# Designing a minibinder against an SH3 domain-containing protein

The target was an SH3 domain-containing protein from unclassified Mameliella, possibly a single domain of it.

Target sequence: GFNNCRLASASARVINVNDFVNLRAAPGLRAPIVGQLRLAERVQVPDTGRLVPLRDSQRGQTCLNICSAFAAEPQAQDLRREAEGCIAENMLWYQVVASDGNTGFVSRHFLAE

Starting binder sequence: NPLTPRELVQALAQAAQLDDDSSKRVQSTLIRVLHKQGLAPELSDEDVEIVLAIARRRDDEDSRELARDAERELARRRAQ

Structure prediction before any mutation:
């Protein structure tokens, strides 16, 4: 089950898409597209500790702080629910390296270990 | 993936700049965690002063306890 906003492993697979998700130049669904990641594709996350909030978003920053509190108190059900919501809302992003070597940002929502 | 003491203080400082209910819960949680684990030696004097300033602004038992922790730690460091 869900126990941390951050990935524990640098190797992640793409989830929560029918076919693909866009790889972005910066955190955000409106950032320029630089590539695509296919369902189940393995990507590398060079820095699993560097979860980046949605750019220019106070909600994004609040979500990053929620994730910090949740990591410190993983038994707190209210923090768990808020952290899950943050991920589902695309507030938290990772820089990844796609299987073809291309780099960019993808929402944490689309990654699993 | 436990946070380092520095990361805990950074998250607390960031949450303290915001006034929404989620950020207040984050502050309450991180204050309790910092008090429970103790102020780590690798925290800079500036980090401990940040913790003290934030804890003093709040009116709850965990915050008063953490403020006392921070005051004692700064006094200890000055005596060295």
């Amino acid at each position: 089950g869900f126990n941390n906003c951050r990935l524990a492993s640098a190797s992640a697979r793409v989830i929560n898409v029918n076919d693909f998700v866009n790889l972005r130049a910066a955190p955000g669904l409106r950032a320029p597209i630089v590539g695509q990641l296919r369902l189940a594709e393995r990507v590398q996350v060079p820095d699993t500790g560097r979860l980046v909030p949605l750019r220019d978003s106070q909600r994004g920053q609040t979500c990053l702080n929620i994730c910090s509190a949740f990591a410190a108190e993983p038994q707190a059900q209210d923090l768990r629910r808020e952290a899950e919501g943050c991920i589902a809302e695309n507030m938290l992003w990772y820089q990844v390296v796609a299987s073809d070597g291309n780099t960019g940002f993808v929402s944490r929502h689309f990654l699993a270990e | 993936n436990p946070l380092t003491p520095r990361e805990l203080v950074q998250a607390l400082a960031q949450a303290a700049q915001l006034d929404d209910d989620s950020s207040k819960r984050v502050q309450s949680t991180l204050i309790r965690v910092l008090h429970k684990q103790g102020l780590a030696p690798e925290l800079s004097d500036e980090d401990v002063e940040i913790v003290l300033a934030i804890a003093r602004r709040r009116d709850d038992e965990d915050s008063r306890e953490l403020a006392r922790d921070a005051e004692r730690e700064l006094a200890r460091r000055r005596a060295q």

All structures, and all verdicts on whether a mutation strengthened, weakened or maintained binding, came from computation rather than measurement.

## The binder's helices and adjoining loops

The first step combined L3Y, in the binder's N-terminal loop, with L30Q in helix 2. L3 had packed against target S68, and L30 against target A69. The pair ranked far worse than the starting design, which remained the template, the best design so far. Y3 reached target R6, C67, S68 and A71, Q30 hydrogen-bonded to target S68, and binder P2 and E7 gained contacts with target R6. These gains did not explain the result. Losing nonpolar packing at position 30 may have been costly, but neither mutation was tested alone.

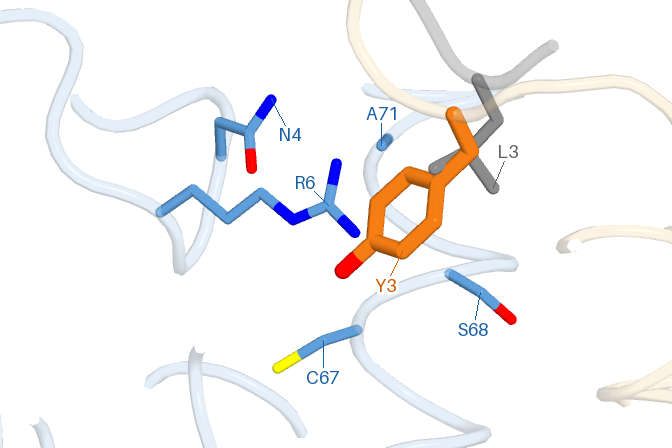
L3Y near target N4, R6, C67, S68 and A71, with the old side chain in gray, the new one in orange and target residues in blue. Throughout, dashed lines are the polar contacts of just the one model drawn; the text follows the consensus of the predictions, so the two can differ.

Next came A11E in helix 1 and L18E in the following loop. A11 had grazed target N65 and S68, while L18 had rested on target Q58 and T62. Together they were computed to be strongly unfavorable, and the binder could not be placed reliably. Partly burying a carboxylate without a positive partner is expensive, which could have mattered at either site.

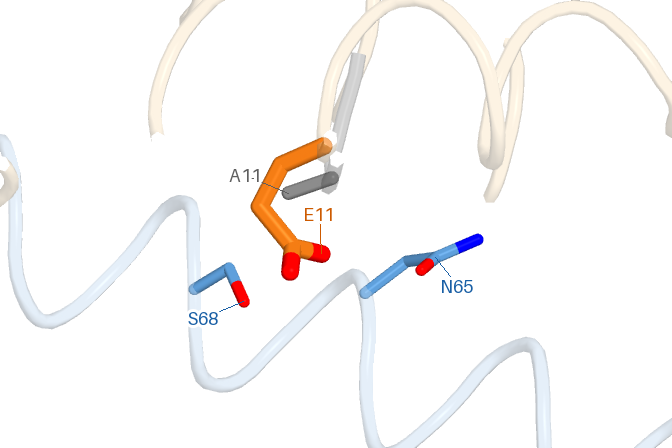
A11E shown with target N65 and S68.

V33Y enlarged a helix 2 residue that had packed on target A72. It ranked better and became the template. Y33 still lay against A72, so the gain plausibly came from an aromatic ring covering that small nonpolar side chain more fully.

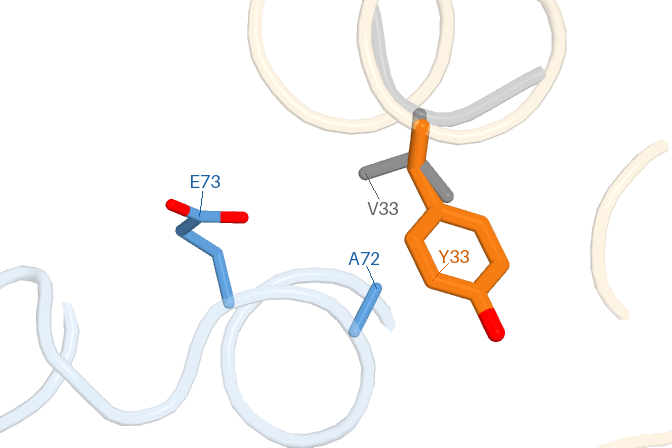
V33Y shown with target A72 and E73.

In helix 1, A15V replaced an alanine that only brushed target N65. This step ranked far worse and yielded no trustworthy binding pose. Valine branches close to the backbone and suits helices less well than alanine, so it may have crowded N65 or disturbed helix 1.

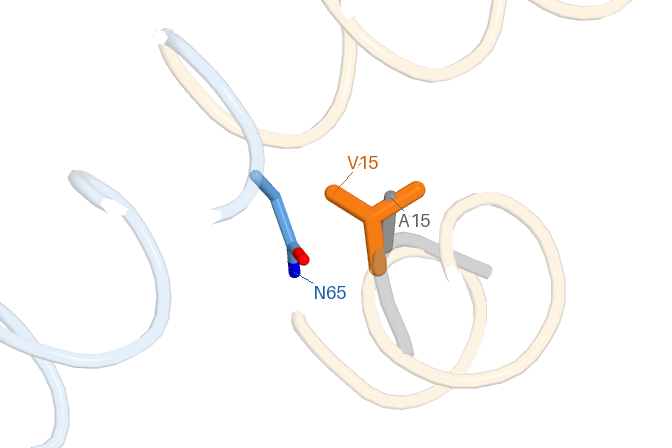
A15V shown with target N65.

A15S was then paired with L18M. In the template, A15 lightly touched target N65, and L18 made only marginal contact with target Q58 and T62. The combination was computed to be favorable, and both mutations were carried forward. S15 still just grazed N65, whereas M18 packed on target Q61. Serine is small enough for a tight space, and flexible methionine may have reached a surface that leucine missed, but their contributions could not be separated.

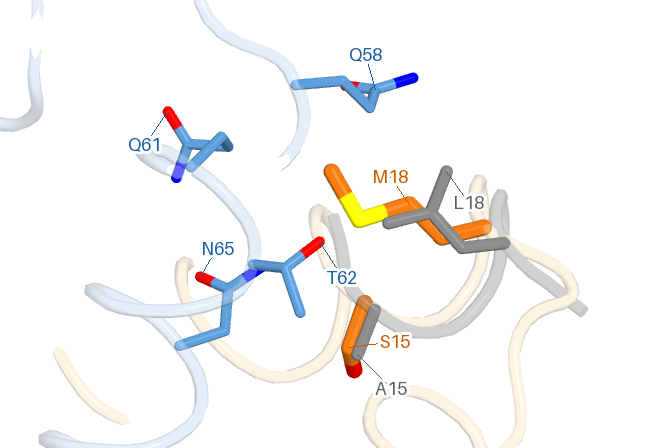
L18M and A15S shown with target Q58, Q61, T62 and N65.

The next step joined A11L in helix 1 to V26T in helix 2. A11 had skimmed target N65 and S68, and V26 had nestled against target N65, I66 and A69. The design ranked far worse, with no dependable pose. Leucine may have been too bulky, or threonine's hydroxyl poorly suited to the nonpolar patch formed by I66 and A69.

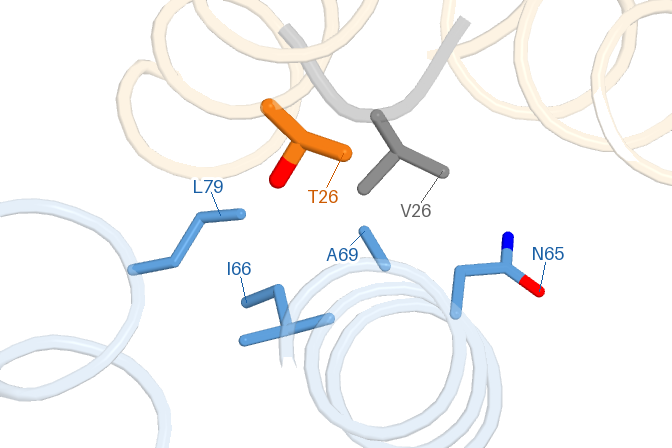
V26T shown with target N65, I66, A69 and L79.

R25N shortened a helix 2 arginine that had packed on target D78 and L79 and formed salt bridges with target D78 and E82. The ranking hardly moved, and the template kept arginine. N25 hydrogen-bonded to D78, suggesting that a neutral polar contact could suffice. Exposed salt bridges often contribute little because water competes for both charges.

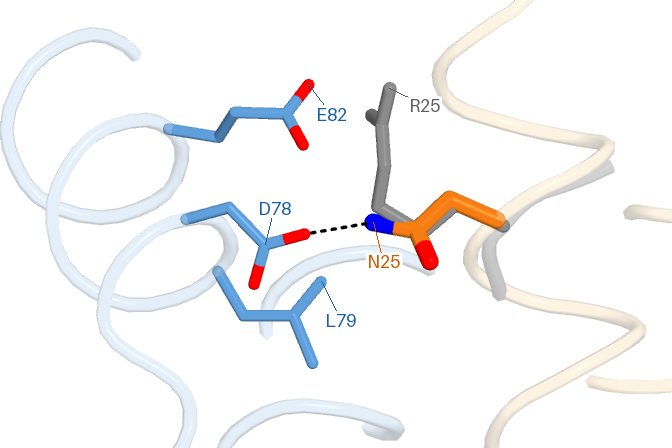
R25N shown with target D78, L79 and E82.

Back in the N-terminal loop, L3Q replaced the leucine lying on target S68. It was computed to be roughly neutral and was not adopted. Q3 packed on target R6 and S68 and hydrogen-bonded to S68. The new bond may merely have repaid the cost of removing water from the amide.

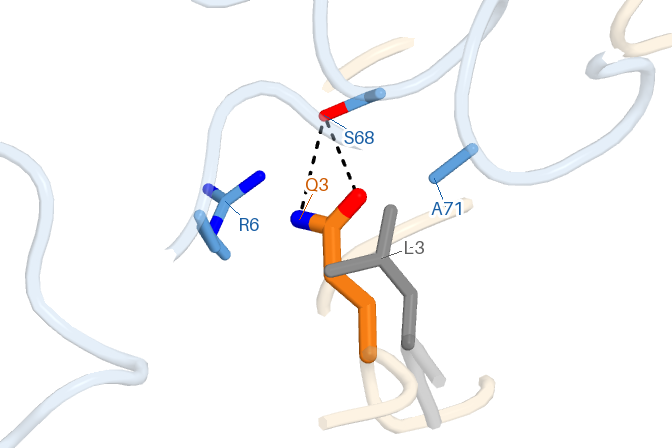
L3Q shown with target R6, S68 and A71.

## Helix 2 and the target's helical face

S23L altered a binder serine that had only faint contact with target T62. It ranked far worse. L23 packed on target T62 and N65, but binder S22 lost its contacts with target I66 and E82, and R25 lost its salt bridge to E82. Meanwhile binder R25, T29 and R32 formed polar contacts with target E73. The leucine apparently acted as a wedge, shifting helix 2 into a poorer position.

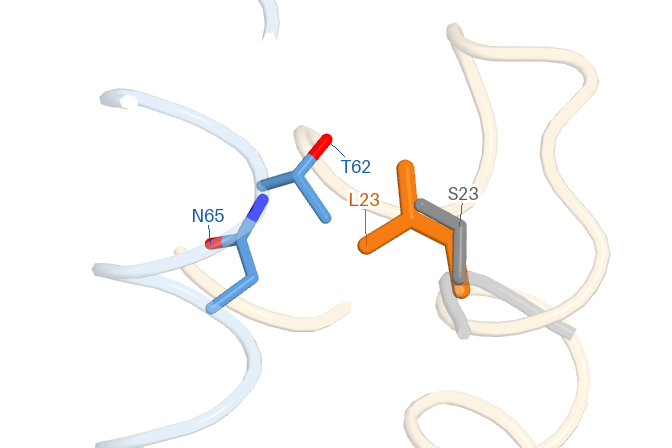
S23L shown with target T62 and N65.

Farther along the helix, T29 sat against target A69, E73 and L79. The mutation T29M was computed to be highly unfavorable. M29 retained E73 and L79 but lost A69, and binder R25 gave up its salt bridge to target D78, although S15 gained a hydrogen bond to target N65. Compact threonine probably filled this space in a way that a long side chain could not.

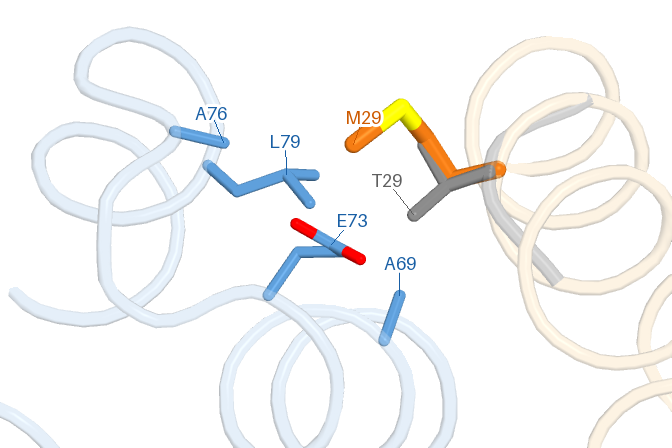
T29M shown with target A69, E73, A76 and L79.

## The N-terminal loop and the far end of helix 2

N1L changed the binder's first residue, which had been in slight contact with target N4, T48 and G49. It ranked about level with the template, which stayed unchanged. L1 found no consistent partner, so this side chain seemed to matter little in that template.

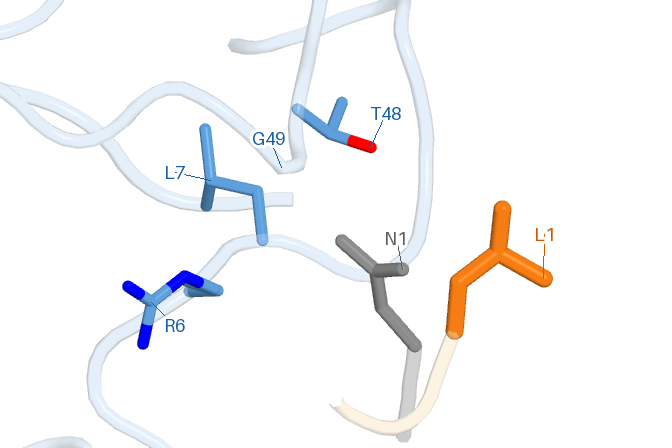
N1L shown with target R6, L7, T48 and G49.

L3I exchanged the leucine on target S68 for its isomer. This ranked far better and became the new template. I3 packed on target R6, S68 and A71. Binder N1 and P2 also gained backbone hydrogen bonds to target R6, and N1 settled against target G49. Isoleucine's branching near the backbone may have held the loop in a shape that suited R6. Simply reaching R6 was evidently insufficient, since glutamine had done so without benefit.

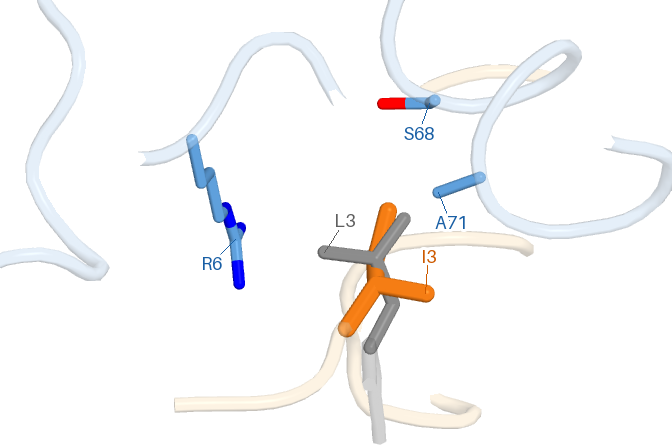
L3I shown with target R6, S68 and A71.

T29A and Y33V together trimmed helix 2, where T29 had contacted target A69, E73 and L79, and Y33 had covered target A72 and E73. The computed effect was strongly unfavorable. A29 barely reached its former partners, while V33 kept both A72 and E73. Binder R32 gained a salt bridge to target E73, but P2 and I3 lost contacts with target R6, and L8 left target S68. Thinner packing may have loosened the whole pose. Because the step also undid the helpful V33Y, the cost of T29A itself remained uncertain.

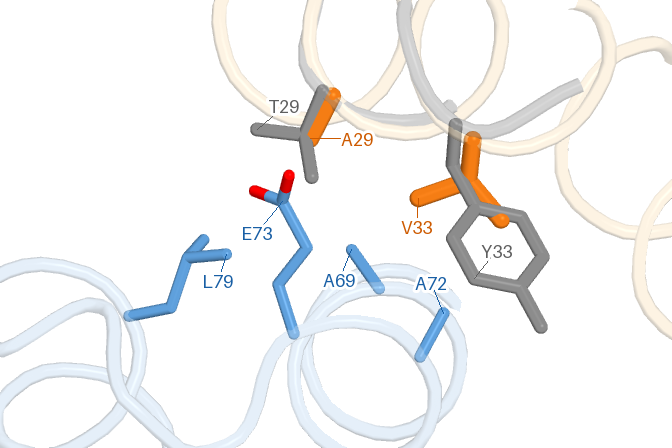
T29A and Y33V shown with target A69, A72, E73 and L79.

## Helix 1 opposite target N65

In this template, binder A11 packed on target N65. Introducing an aromatic ring with A11Y ranked far worse. Y11 lay on target L64 and S68 instead, and binder L8 lost its contact with S68. The ring probably needed more room than the helices allowed.

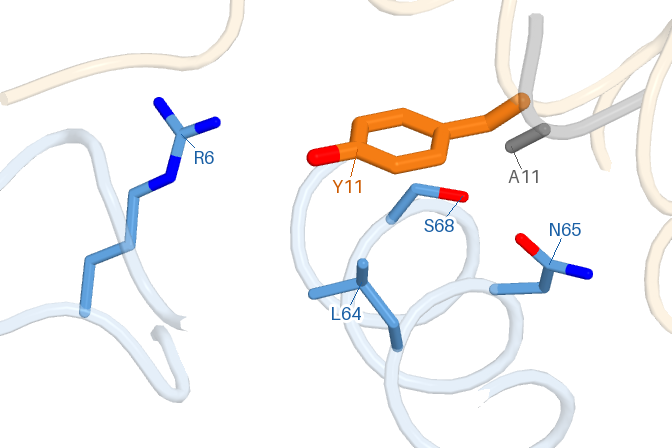
A11Y shown with target R6, L64, N65 and S68.

A11L, this time alone, replaced the same alanine against target N65. It too was computed to be very unfavorable. L11 packed on target N65, S68 and A69, yet binder N1 and P2 lost their backbone hydrogen bonds to target R6, and N1 left target G49. Extra local packing seemingly came at the expense of the N-terminal loop. Leucine could therefore have accounted for the earlier result with V26T, leaving threonine's effect unresolved.

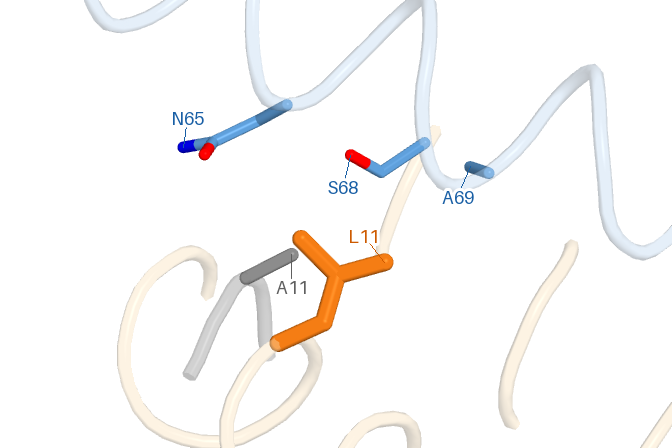
A11L shown with target N65, S68 and A69.

A11R put a long, charged side chain where alanine had met target N65. The design ranked far below the template. R11 contacted target L64, N65 and S68, but binder P2 lost its hydrogen bond to target R6, I3 left target A71, and L8 left target S68. Since acidic, aliphatic, aromatic and basic replacements all fared poorly, acidic only as part of a pair, size was the likeliest common cause.

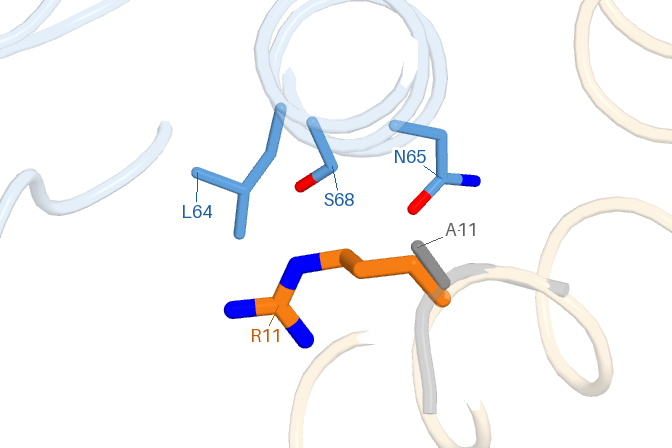
A11R shown with target L64, N65 and S68.

## What the target favors in a binder

The best design carried L3I, A15S, L18M and V33Y. It ranked far better than the start, and its interface was predicted with confidence.

Best binder sequence: NPITPRELVQALAQSAQMDDDSSKRVQSTLIRYLHKQGLAPELSDEDVEIVLAIARRRDDEDSRELARDAERELARRRAQ

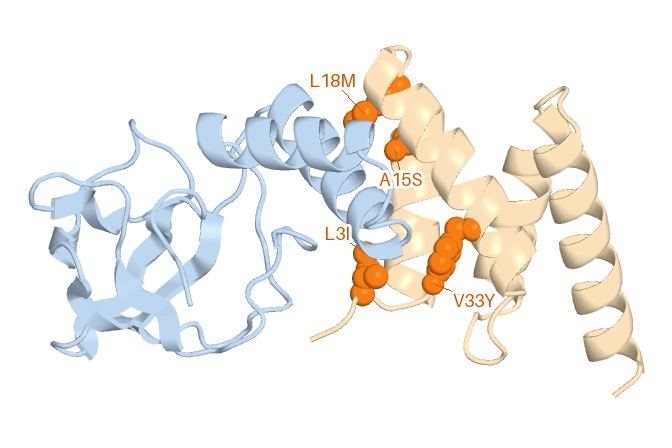
The whole final complex, with the target in pale blue, the binder in pale orange and side chains that differ from the start as orange spheres.

The predictions favored isoleucine at binder position 3, against target R6, S68 and A71, with the N1 and P2 backbone and the E7 side chain also engaging target R6. Along helix 1, they favored small residues facing target N65: alanine at 11, and alanine or serine at 15. Methionine at 18, beside target Q61, was favored together with S15.

On helix 2, the preferred pattern was a small residue at 23, compact threonine at 29 and aromatic tyrosine at 33 over target A72. Nonpolar V26 and L30 covered target A69, although neither was varied alone. Position 25, facing target D78 and E82, accepted either arginine or asparagine.

Above all, the predictions argued against added bulk at positions 11, 15, 23 and 29. Larger side chains there sometimes gained local contacts, but they cost contacts elsewhere or left the binder without a reliable pose.